Substitutions in a minibinder against RraB

The starting design is a helical minibinder of 77 residues, modelled against the ribonuclease E inhibitor RraB from Terriglobus. Every structure and outcome here is a prediction, with no affinity measurement behind it.

Target sequence: MPTPTNIQSEIIRHRESNNERLKQMVDDQVNMETTRPVFLRFSAHNYDDAVGLSRMLFAKGMRLIQPEPQQDGHHWTVEVATKHNLRELTQEDFTCDLVTLASGVHATYDCWDFLSNDVAEETQEHNKVPEAQ

Starting binder: NPPPLSTKEIAALARAKAREKFKDKEDIVEEFLARRRGGGGSVSFLNDDDSDEKWAIIQDYLDYYYKLFLTLLKENQ

Backbone model:
Amino acid sequence: MPTPTNIQSEIIRHRESNNERLKQMVDDQVNMETTRPVFLRFSAHNYDDAVGLSRMLFAKGMRLIQPEPQQDGHHWTVEVATKHNLRELTQEDFTCDLVTLASGVHATYDCWDFLSNDVAEETQEHNKVPEAQ
Amino acid sequence: NPPPLSTKEIAALARAKAREKFKDKEDIVEEFLARRRGGGGSVSFLNDDDSDEKWAIIQDYLDYYYKLFLTLLKENQ
């Protein structure tokens, strides 16, 4: 069993981050009930733990962005895609489940993200300014 | 007897096979991978009118890629 102090501090960290992001999403009128693609990121201390984590996440129906864990300095990163509505994603029980799952292999549940319409279109349009002159 | 492949070599082999299998949908798969690789920006193309179809293709690709990676790992033991 993982130590209670590590799990508690991780749950508190996610709760604080989720509360801040929920305020922003409410201000932006993001639909919290629509099931949408979401991305979850985890970090492990070594390759074997990252592989074990990858297997567990895949077994839960999530899809790995890269099948092999990616080294990031002294850690190994695992990223997955799955579908949830944002209400589910930010619930304490969901957060606790992911923190506990990660802690079981000495990994961390780092953060989550979702697809947003707010930014990408302008960059593509401006980058295609023709040189055909 | 050929030498055993490293996990990086197995992942590269699995990726090559998965890219060939999804060659007809390469534009969708490449757009997704490029946006994730290019600094973690928004994947806004998944939120347009045909986003469910695009997402299904991406899920099939990722599923095939990982499943093939695991199969090749097991064969290489």
């Amino acid at each position: 069993m993982p130590t209670p102090t590590n799990i508690q501090s991780e749950i508190i960290r996610h709760r604080e981050s989720n509360n801040e992001r929920l305020k922003q999403m409410v201000d932006d009128q993001v639909n919290m009930e629509t099931t949408r693609p979401v991305f979850l990121r985890f970090s492990a201390h070594n390759y074997d733990d990252a592989v074990g984590l990858s297997r567990m996440l895949f077994a839960k129906g999530m899809r790995l962005i890269q099948p092999e864990p990616q080294q990031d300095g002294h850690h190994w990163t695992v990223e997955v895609a799955t579908k949830h509505n944002l209400r589910e994603l930010t619930q304490e029980d969901f957060t606790c489940d992911l923190v506990t799952l990660a802690s079981g292999v000495h990994a961390t549940y780092d953060c989550w993200d979702f697809l947003s319409n707010d930014v990408a279109e302008e960059t593509q349009e401006h980058n295609k300014v023709p040189e055909a002159q | 007897n050929p030498p055993p492949l490293s996990t990086k070599e197995i992942a590269a082999l699995a990726r090559a096979k998965a890219r060939e299998k999804f060659k007809d949908k390469e534009d969708i798969v490449e757009e997704f991978l490029a946006r994730r690789r290019g600094g973690g920006g928004s994947v806004s193309f998944l939120n347009d009118d045909d986003s469910d179809e695009k997402w299904a293709i991406i899920q099939d690709y990722l599923d095939y890629y990982y499943k093939l990676f695991l199969t090749l790992l097991k064969e290489n033991q």

Binder helix 4 supplies much of the interface. Its Trp55 rests on target Pro37, Ala81 and Lys83, while its Leu62, Asp63, Tyr65, Tyr66 and Phe69 follow the target loop from Arg63 to Glu68. Helix 1 reaches target Tyr47, helix 2 meets target Phe39, and helix 3 lies against target Leu115.

Each step alters the parent sequence, meaning the best binder so far. Substitutions carry forward only when the variant outperforms it.

Problem 1. What follows from p.Phe32Tyr, p.Arg35Ser and p.Trp55Ile?

Solution. Predicted affinity is far lower, and the variant cannot be placed reliably. Binder Phe32 originally covers target Phe39 and Ile65, while binder Arg35 has no steady partner. Adding a hydroxyl at 32 or losing the broad Trp55 ring could spoil nonpolar packing.

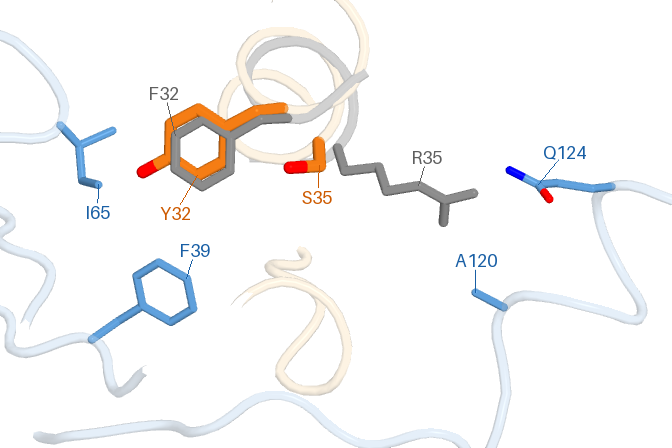
Substitutions p.Phe32Tyr and p.Arg35Ser are overlaid on the earlier pose near target Phe39 and Ile65, with old side chains gray, new ones orange and target residues blue. Only one of the repeated predictions is pictured each time, with dashes for its possible hydrogen bonds; the text goes by what most predictions agree on, which may be fewer bonds.

Problem 2. How do p.Phe32Leu, p.Arg36Ser and p.Asp52Glu fare?

Solution. The variant underperforms in silico, and its pose shifts. Binder Leu32 keeps the old packing partners, and Glu52 gains a salt bridge to target Lys83. However, the short Ser36 gives up arginine's contact with target Phe39 and bridge to Glu79, a plausible cost.

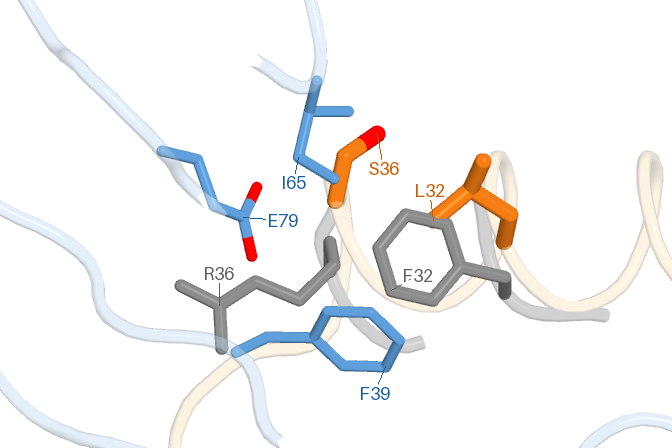
Substitutions p.Arg36Ser and p.Phe32Leu appear in the new pose near target Phe39, Ile65 and Glu79.

Problem 3. What do p.Thr7Phe and p.Tyr66Leu do?

Solution. The pair is far inferior by the score, with no dependable pose. Phenylalanine cannot reproduce the hydrogen bonds from binder Thr7 to target Tyr47 and Glu68. Leucine lacks the ring that binder Tyr66 sets against target Phe58, Leu64 and Pro67. Either loss may matter.

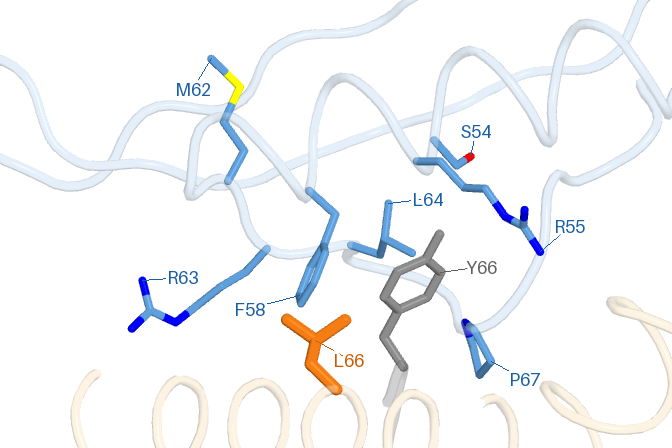
Target Phe58, Leu64 and Pro67 surround p.Tyr66Leu.

Problem 4. What comes of p.Gly41Ser with p.Val43Ser?

Solution. Predicted affinity is higher, and this becomes the parent sequence. Binder loop position 41 still has no steady partner, while 43, in helix 3, trades a faint contact with target Leu115 for one with Asp118. These contacts do not explain the gain.

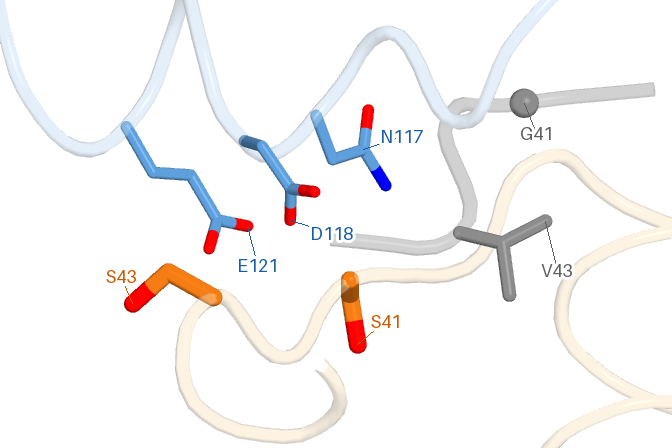
Substitutions p.Val43Ser and p.Gly41Ser appear in the new pose near target Asn117, Asp118 and Glu121.

Problem 5. How does the binder respond to p.Lys8Met, p.Gly40Phe and p.Ser41Asn?

Solution. It underperforms in silico. Binder position 8 still only grazes target Glu68, 41 remains free, and Phe40 gains packing against target Val119. The contacts offer no clear cause for the decline.

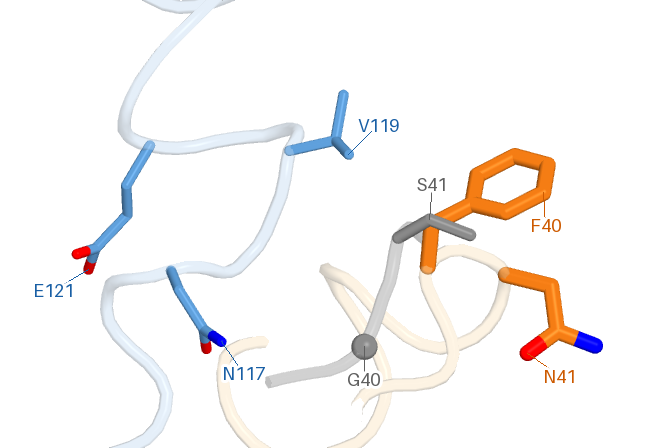
Target Asn117, Val119 and Glu121 are drawn with p.Gly40Phe and p.Ser41Asn.

Problem 6. What is the effect of p.Arg35Ile and p.Gly40Ile?

Solution. Predicted affinity is about the same. In this parent sequence, Arg35 of helix 2 forms a salt bridge with target Asp118, whereas Ile35 merely brushes target Leu115. Binder Ile40 finds no partner, but Ser42 now meets target Leu115, perhaps compensating.

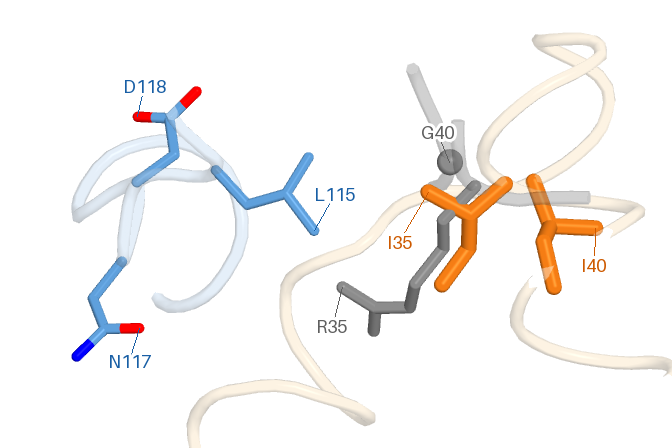
Substitutions p.Arg35Ile and p.Gly40Ile are shown with target Leu115 and Asp118.

Problem 7. Where do p.Arg35Leu and p.Leu70Glu lead?

Solution. The result is inferior by the score. Binder position 35 exchanges its bridge to target Asp118 for packing on Leu115. In helix 4, Glu70 turns a marginal contact with target Arg55 into a salt bridge. An exposed charge pair may not repay the cost of displacing water, though neither substitution is isolated.

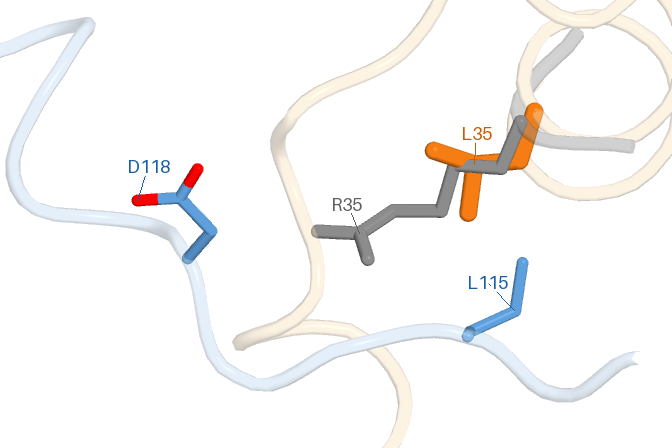
Target Leu115 and Asp118 appear beside p.Arg35Leu.

Problem 8. What happens with p.Leu62Glu and p.Tyr66Ala?

Solution. The variant underperforms greatly in silico, and its placement is uncertain. Binder Leu62 normally lies against target Arg63 and Ile65, and Tyr66 against target Phe58, Leu64 and Pro67. Introducing a charge and removing a ring probably disrupt this largely nonpolar packing.

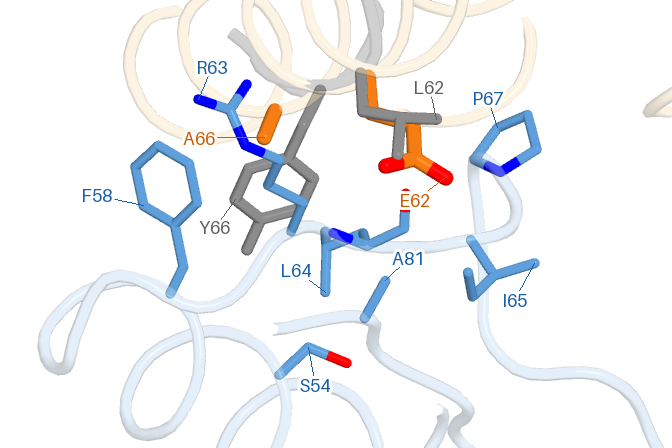
Substitutions p.Tyr66Ala and p.Leu62Glu are drawn with target Phe58, Arg63, Ile65 and Pro67.

Problem 9. How do p.Gly40Glu and p.Leu62Ala compare with the parent sequence?

Solution. Predicted affinity is much lower, with no trustworthy pose. Binder Gly40 has no steady contact to lose, so suspicion falls on Ala62, probably too short to cover target Arg63 and Ile65. The new loop charge could also contribute.

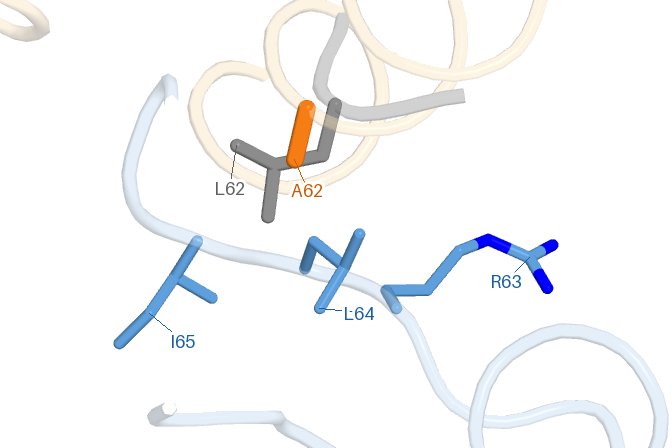
Target Arg63, Leu64 and Ile65 are shown around p.Leu62Ala.

Problem 10. What results from p.Ser43Asp, p.Leu62Ala and p.Tyr66Phe?

Solution. By the score, the variant is far inferior. In a shifted pose, binder Asp43 meets target Leu115, and Phe66 keeps tyrosine's packing partners while adding target Ser54 and Arg55. Binder Ala62 scarcely reaches the target loop, again suggesting a need for leucine's bulk, although Thr7 also loses its hydrogen bond to target Glu68.

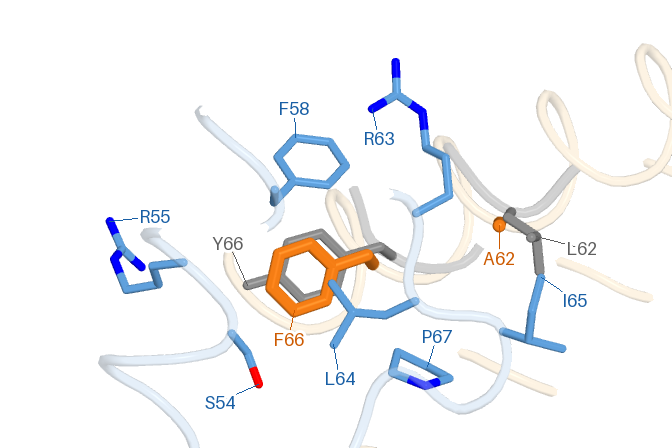
Substitutions p.Tyr66Phe and p.Leu62Ala appear with target Phe58, Arg63, Ile65 and Pro67.

Problem 11. What do p.Asp52Asn and p.Leu70Phe bring?

Solution. The design underperforms by a wide margin in silico and adopts a different pose. Neutral Asn52 loses the binder's salt bridge to target Lys83, while Phe70 spreads over target Ser54, Arg55, Phe58 and Leu64. Either the lost charge or the added bulk might displace helix 4.

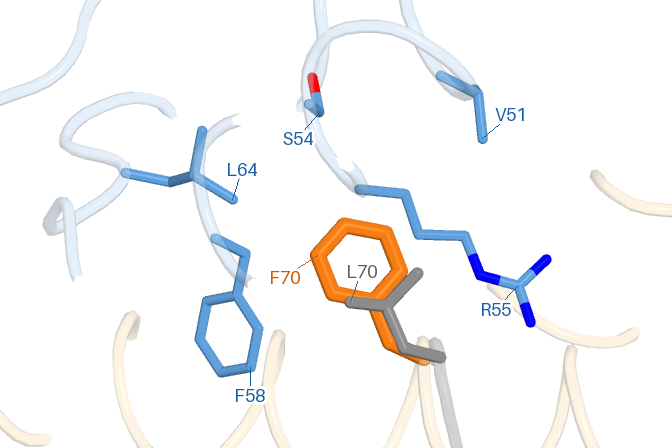
Substitution p.Leu70Phe is shown in the new pose with target Ser54, Arg55, Phe58 and Leu64.

Problem 12. How does p.Arg35Ile fare with p.Gln59Glu?

Solution. The pair outperforms in silico and enters the parent sequence. Binder Ile35 again gives up the bridge to target Asp118, while Ser42 gains packing on target Leu115 and a hydrogen bond to the Ser116 backbone. Binder Glu59 lightly touches target Arg63 and Lys83, whose positive charges may suit it. The difference from step 6 could reflect either adding Glu59 or retaining Gly40.

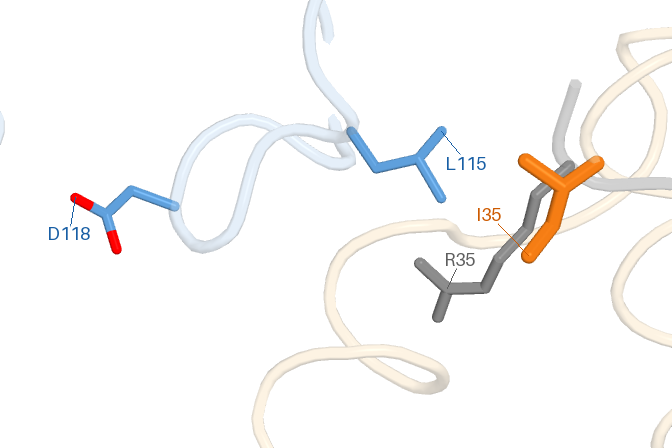
Target Leu115 and Asp118 are drawn beside p.Arg35Ile.

Problem 13. What follows from p.Ile35Tyr, p.Arg36Lys and p.Glu59Asp?

Solution. The variant is roughly level by the score. Binder Lys36 preserves the bridge to target Glu79, suggesting that either long, positive side chain serves. Binder Tyr35 lies on target Phe39 and Leu115, and Asp59 pairs with target Arg63, but lost contacts at binder Ser42 may offset these gains.

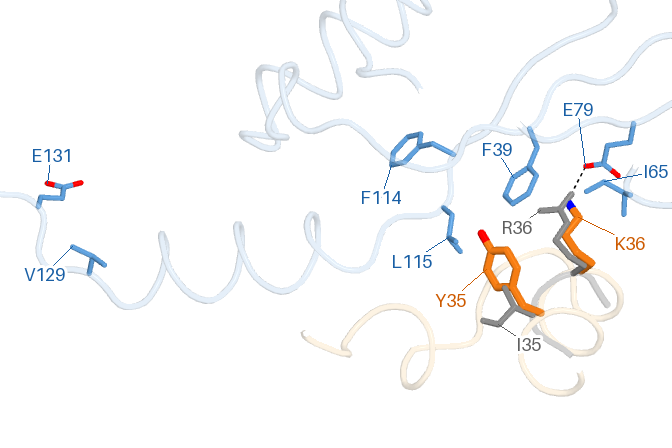
Substitutions p.Arg36Lys and p.Ile35Tyr appear with target Phe39, Glu79 and Leu115.

Problem 14. What is the effect of p.Arg37Ala, p.Asp63Ala and p.Tyr65Met?

Solution. This variant is superior by the score and becomes the parent sequence. Binder Ala63 loses a salt bridge to target Arg63 but nestles against both that residue and Phe58, where a small nonpolar group may fit well. Binder Met65 keeps contact with target Pro67, and position 37 stays off the interface. Elsewhere, the binder's Lys8 backbone bonds to target Glu68, and its Arg15 meets target Pro67. No single substitution can take the credit.

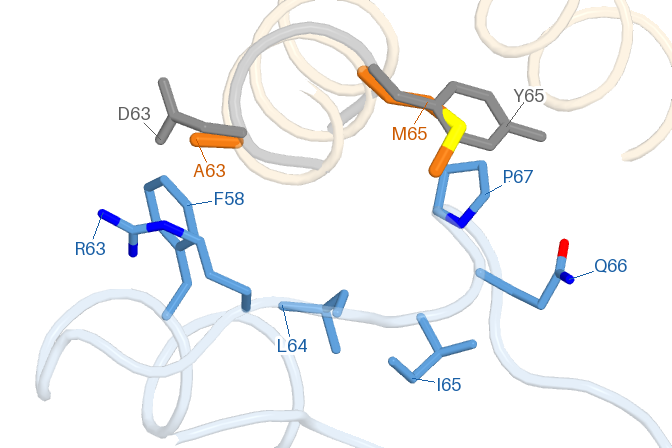
Target Phe58, Arg63 and Pro67 are shown with p.Asp63Ala and p.Tyr65Met.

Problem 15. What comes of p.Arg36Met, p.Leu62Asn and p.Phe69Val?

Solution. Predicted affinity is far lower, and no reliable pose emerges. Binder Met36 cannot form a salt bridge with target Glu79, Asn62 puts a polar group where leucine covers target Ile65, and Val69 offers less surface to target Pro67 and Glu68. All three may contribute.

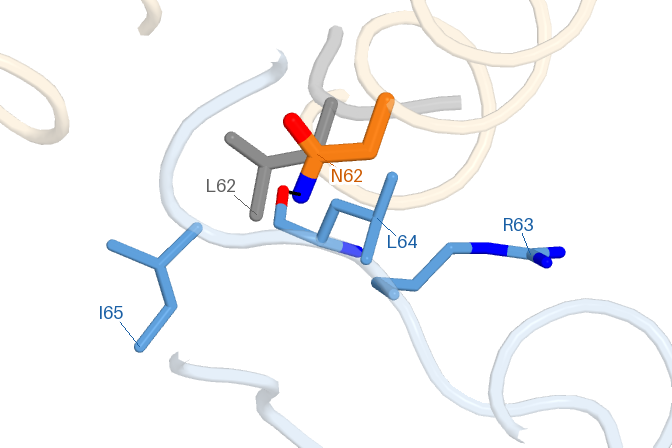
Substitution p.Leu62Asn is drawn with target Arg63, Leu64 and Ile65.

Problem 16. How do p.Thr7Pro and p.Leu46Ile perform?

Solution. They roughly match the parent sequence in silico. Binder Pro7 loses the hydrogen bond to target Glu68 and only grazes Tyr47, so that bond appears dispensable. In helix 3, Ile46 keeps nonpolar contact with target Leu115 while exchanging target Asn117 for Ser116.

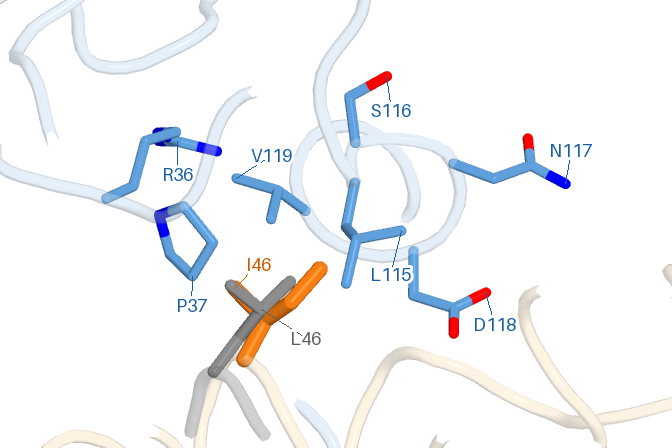
Target Leu115, Ser116 and Asn117 appear around p.Leu46Ile.

Problem 17. What happens with p.Ser42Gln and p.Leu70Lys?

Solution. Predicted affinity hardly changes. Binder Gln42 stays on target Leu115 and bonds to the Ser116 backbone, while position 70 moves its faint contact from target Arg55 to Phe58. Binder Tyr66 loses its hydrogen bond to the target Arg55 backbone, so gains and losses may cancel.

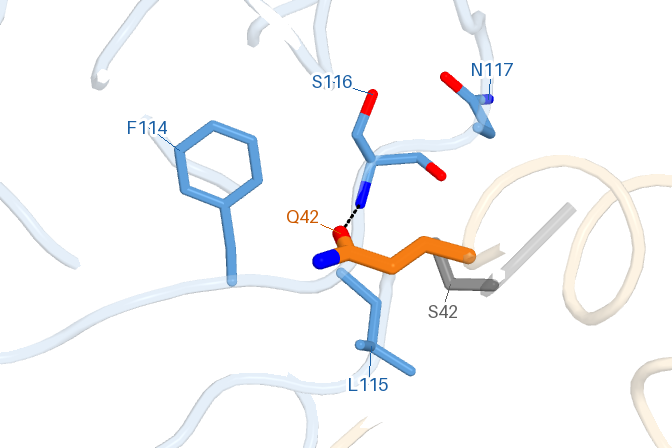
Substitution p.Ser42Gln is shown beside target Leu115 and Ser116.

Problem 18. Where do p.Ala11Ile and p.Leu46Met lead?

Solution. By the score, it is about a tie. Binder Ile11 remains against target Glu68, and flexible Met46 adds target Pro37 and Ser116 to leucine's partners. Helix 1 loses hydrogen bonds to target Glu68, possibly balancing the wider packing.

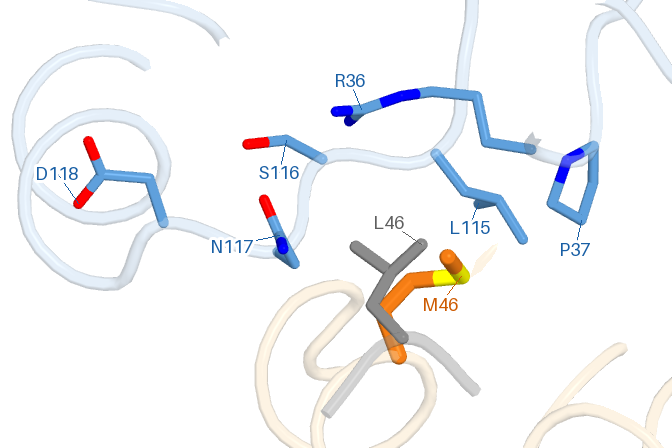
Target Pro37, Leu115, Ser116 and Asn117 surround p.Leu46Met.

Problem 19. What do p.Ala11Lys, p.Ser41Glu and p.Leu46Lys do?

Solution. Together they underperform in silico. Binder Lys11 leaves target Glu68 for Gln66 and Pro67, and binder Glu41 has no steady partner. Binder Lys46 loses target Leu115 and only brushes Asn117, suggesting that a charge suits this patch less well than leucine, isoleucine or methionine.

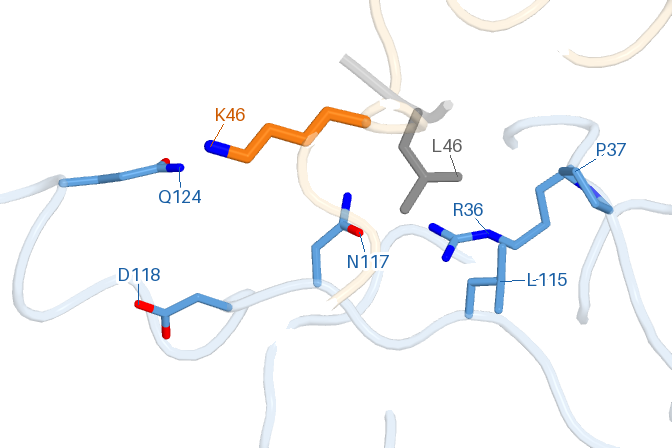
Substitution p.Leu46Lys appears with target Pro37, Leu115 and Asn117.

The best design comes from step 14, and its predicted affinity is far higher than that of the start. It carries p.Arg35Ile, p.Arg37Ala, p.Gly41Ser, p.Val43Ser, p.Gln59Glu, p.Asp63Ala and p.Tyr65Met, and its interface is modelled with confidence.

Final binder: NPPPLSTKEIAALARAKAREKFKDKEDIVEEFLAIRAGGGSSSSFLNDDDSDEKWAIIEDYLAYMYKLFLTLLKENQ

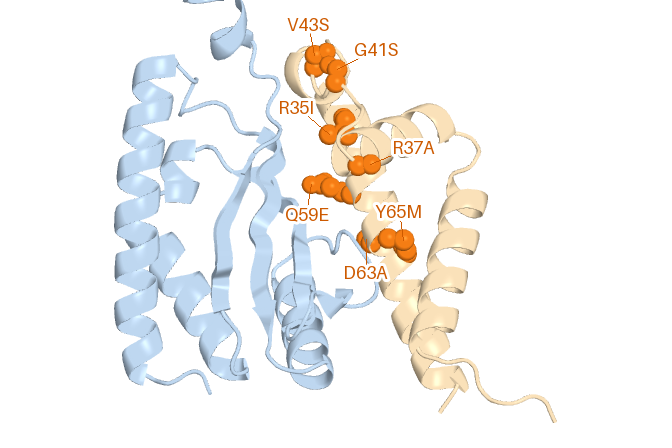
The final complex shows the target in pale blue and the binder in pale orange, with side chains that differ from the start as orange spheres.

Against this target, the predictions favor a nonpolar face on binder helix 4. That means a broad ring at 55 for target Pro37 and Phe39, leucine at 62 for target Arg63 and Ile65, tyrosine at 66 for target Phe58 and Leu64, and phenylalanine at 69 for target Pro67. Around this face, they favor a positive side chain at 36 for target Glu79, aspartate at 52 for target Lys83, and a nonpolar side chain at 46 for target Leu115.

The predicted gains come with that core intact, from combinations that include binder serines at 41 and 43, Ile35 with Glu59, and Ala63 with Met65. The predictions disfavor variants that shrink the core side chains, make 62 polar, remove the charge at 36 or 52, or place lysine at 46 or glutamate or phenylalanine at 70. Because every step combines substitutions, each preference remains an inference.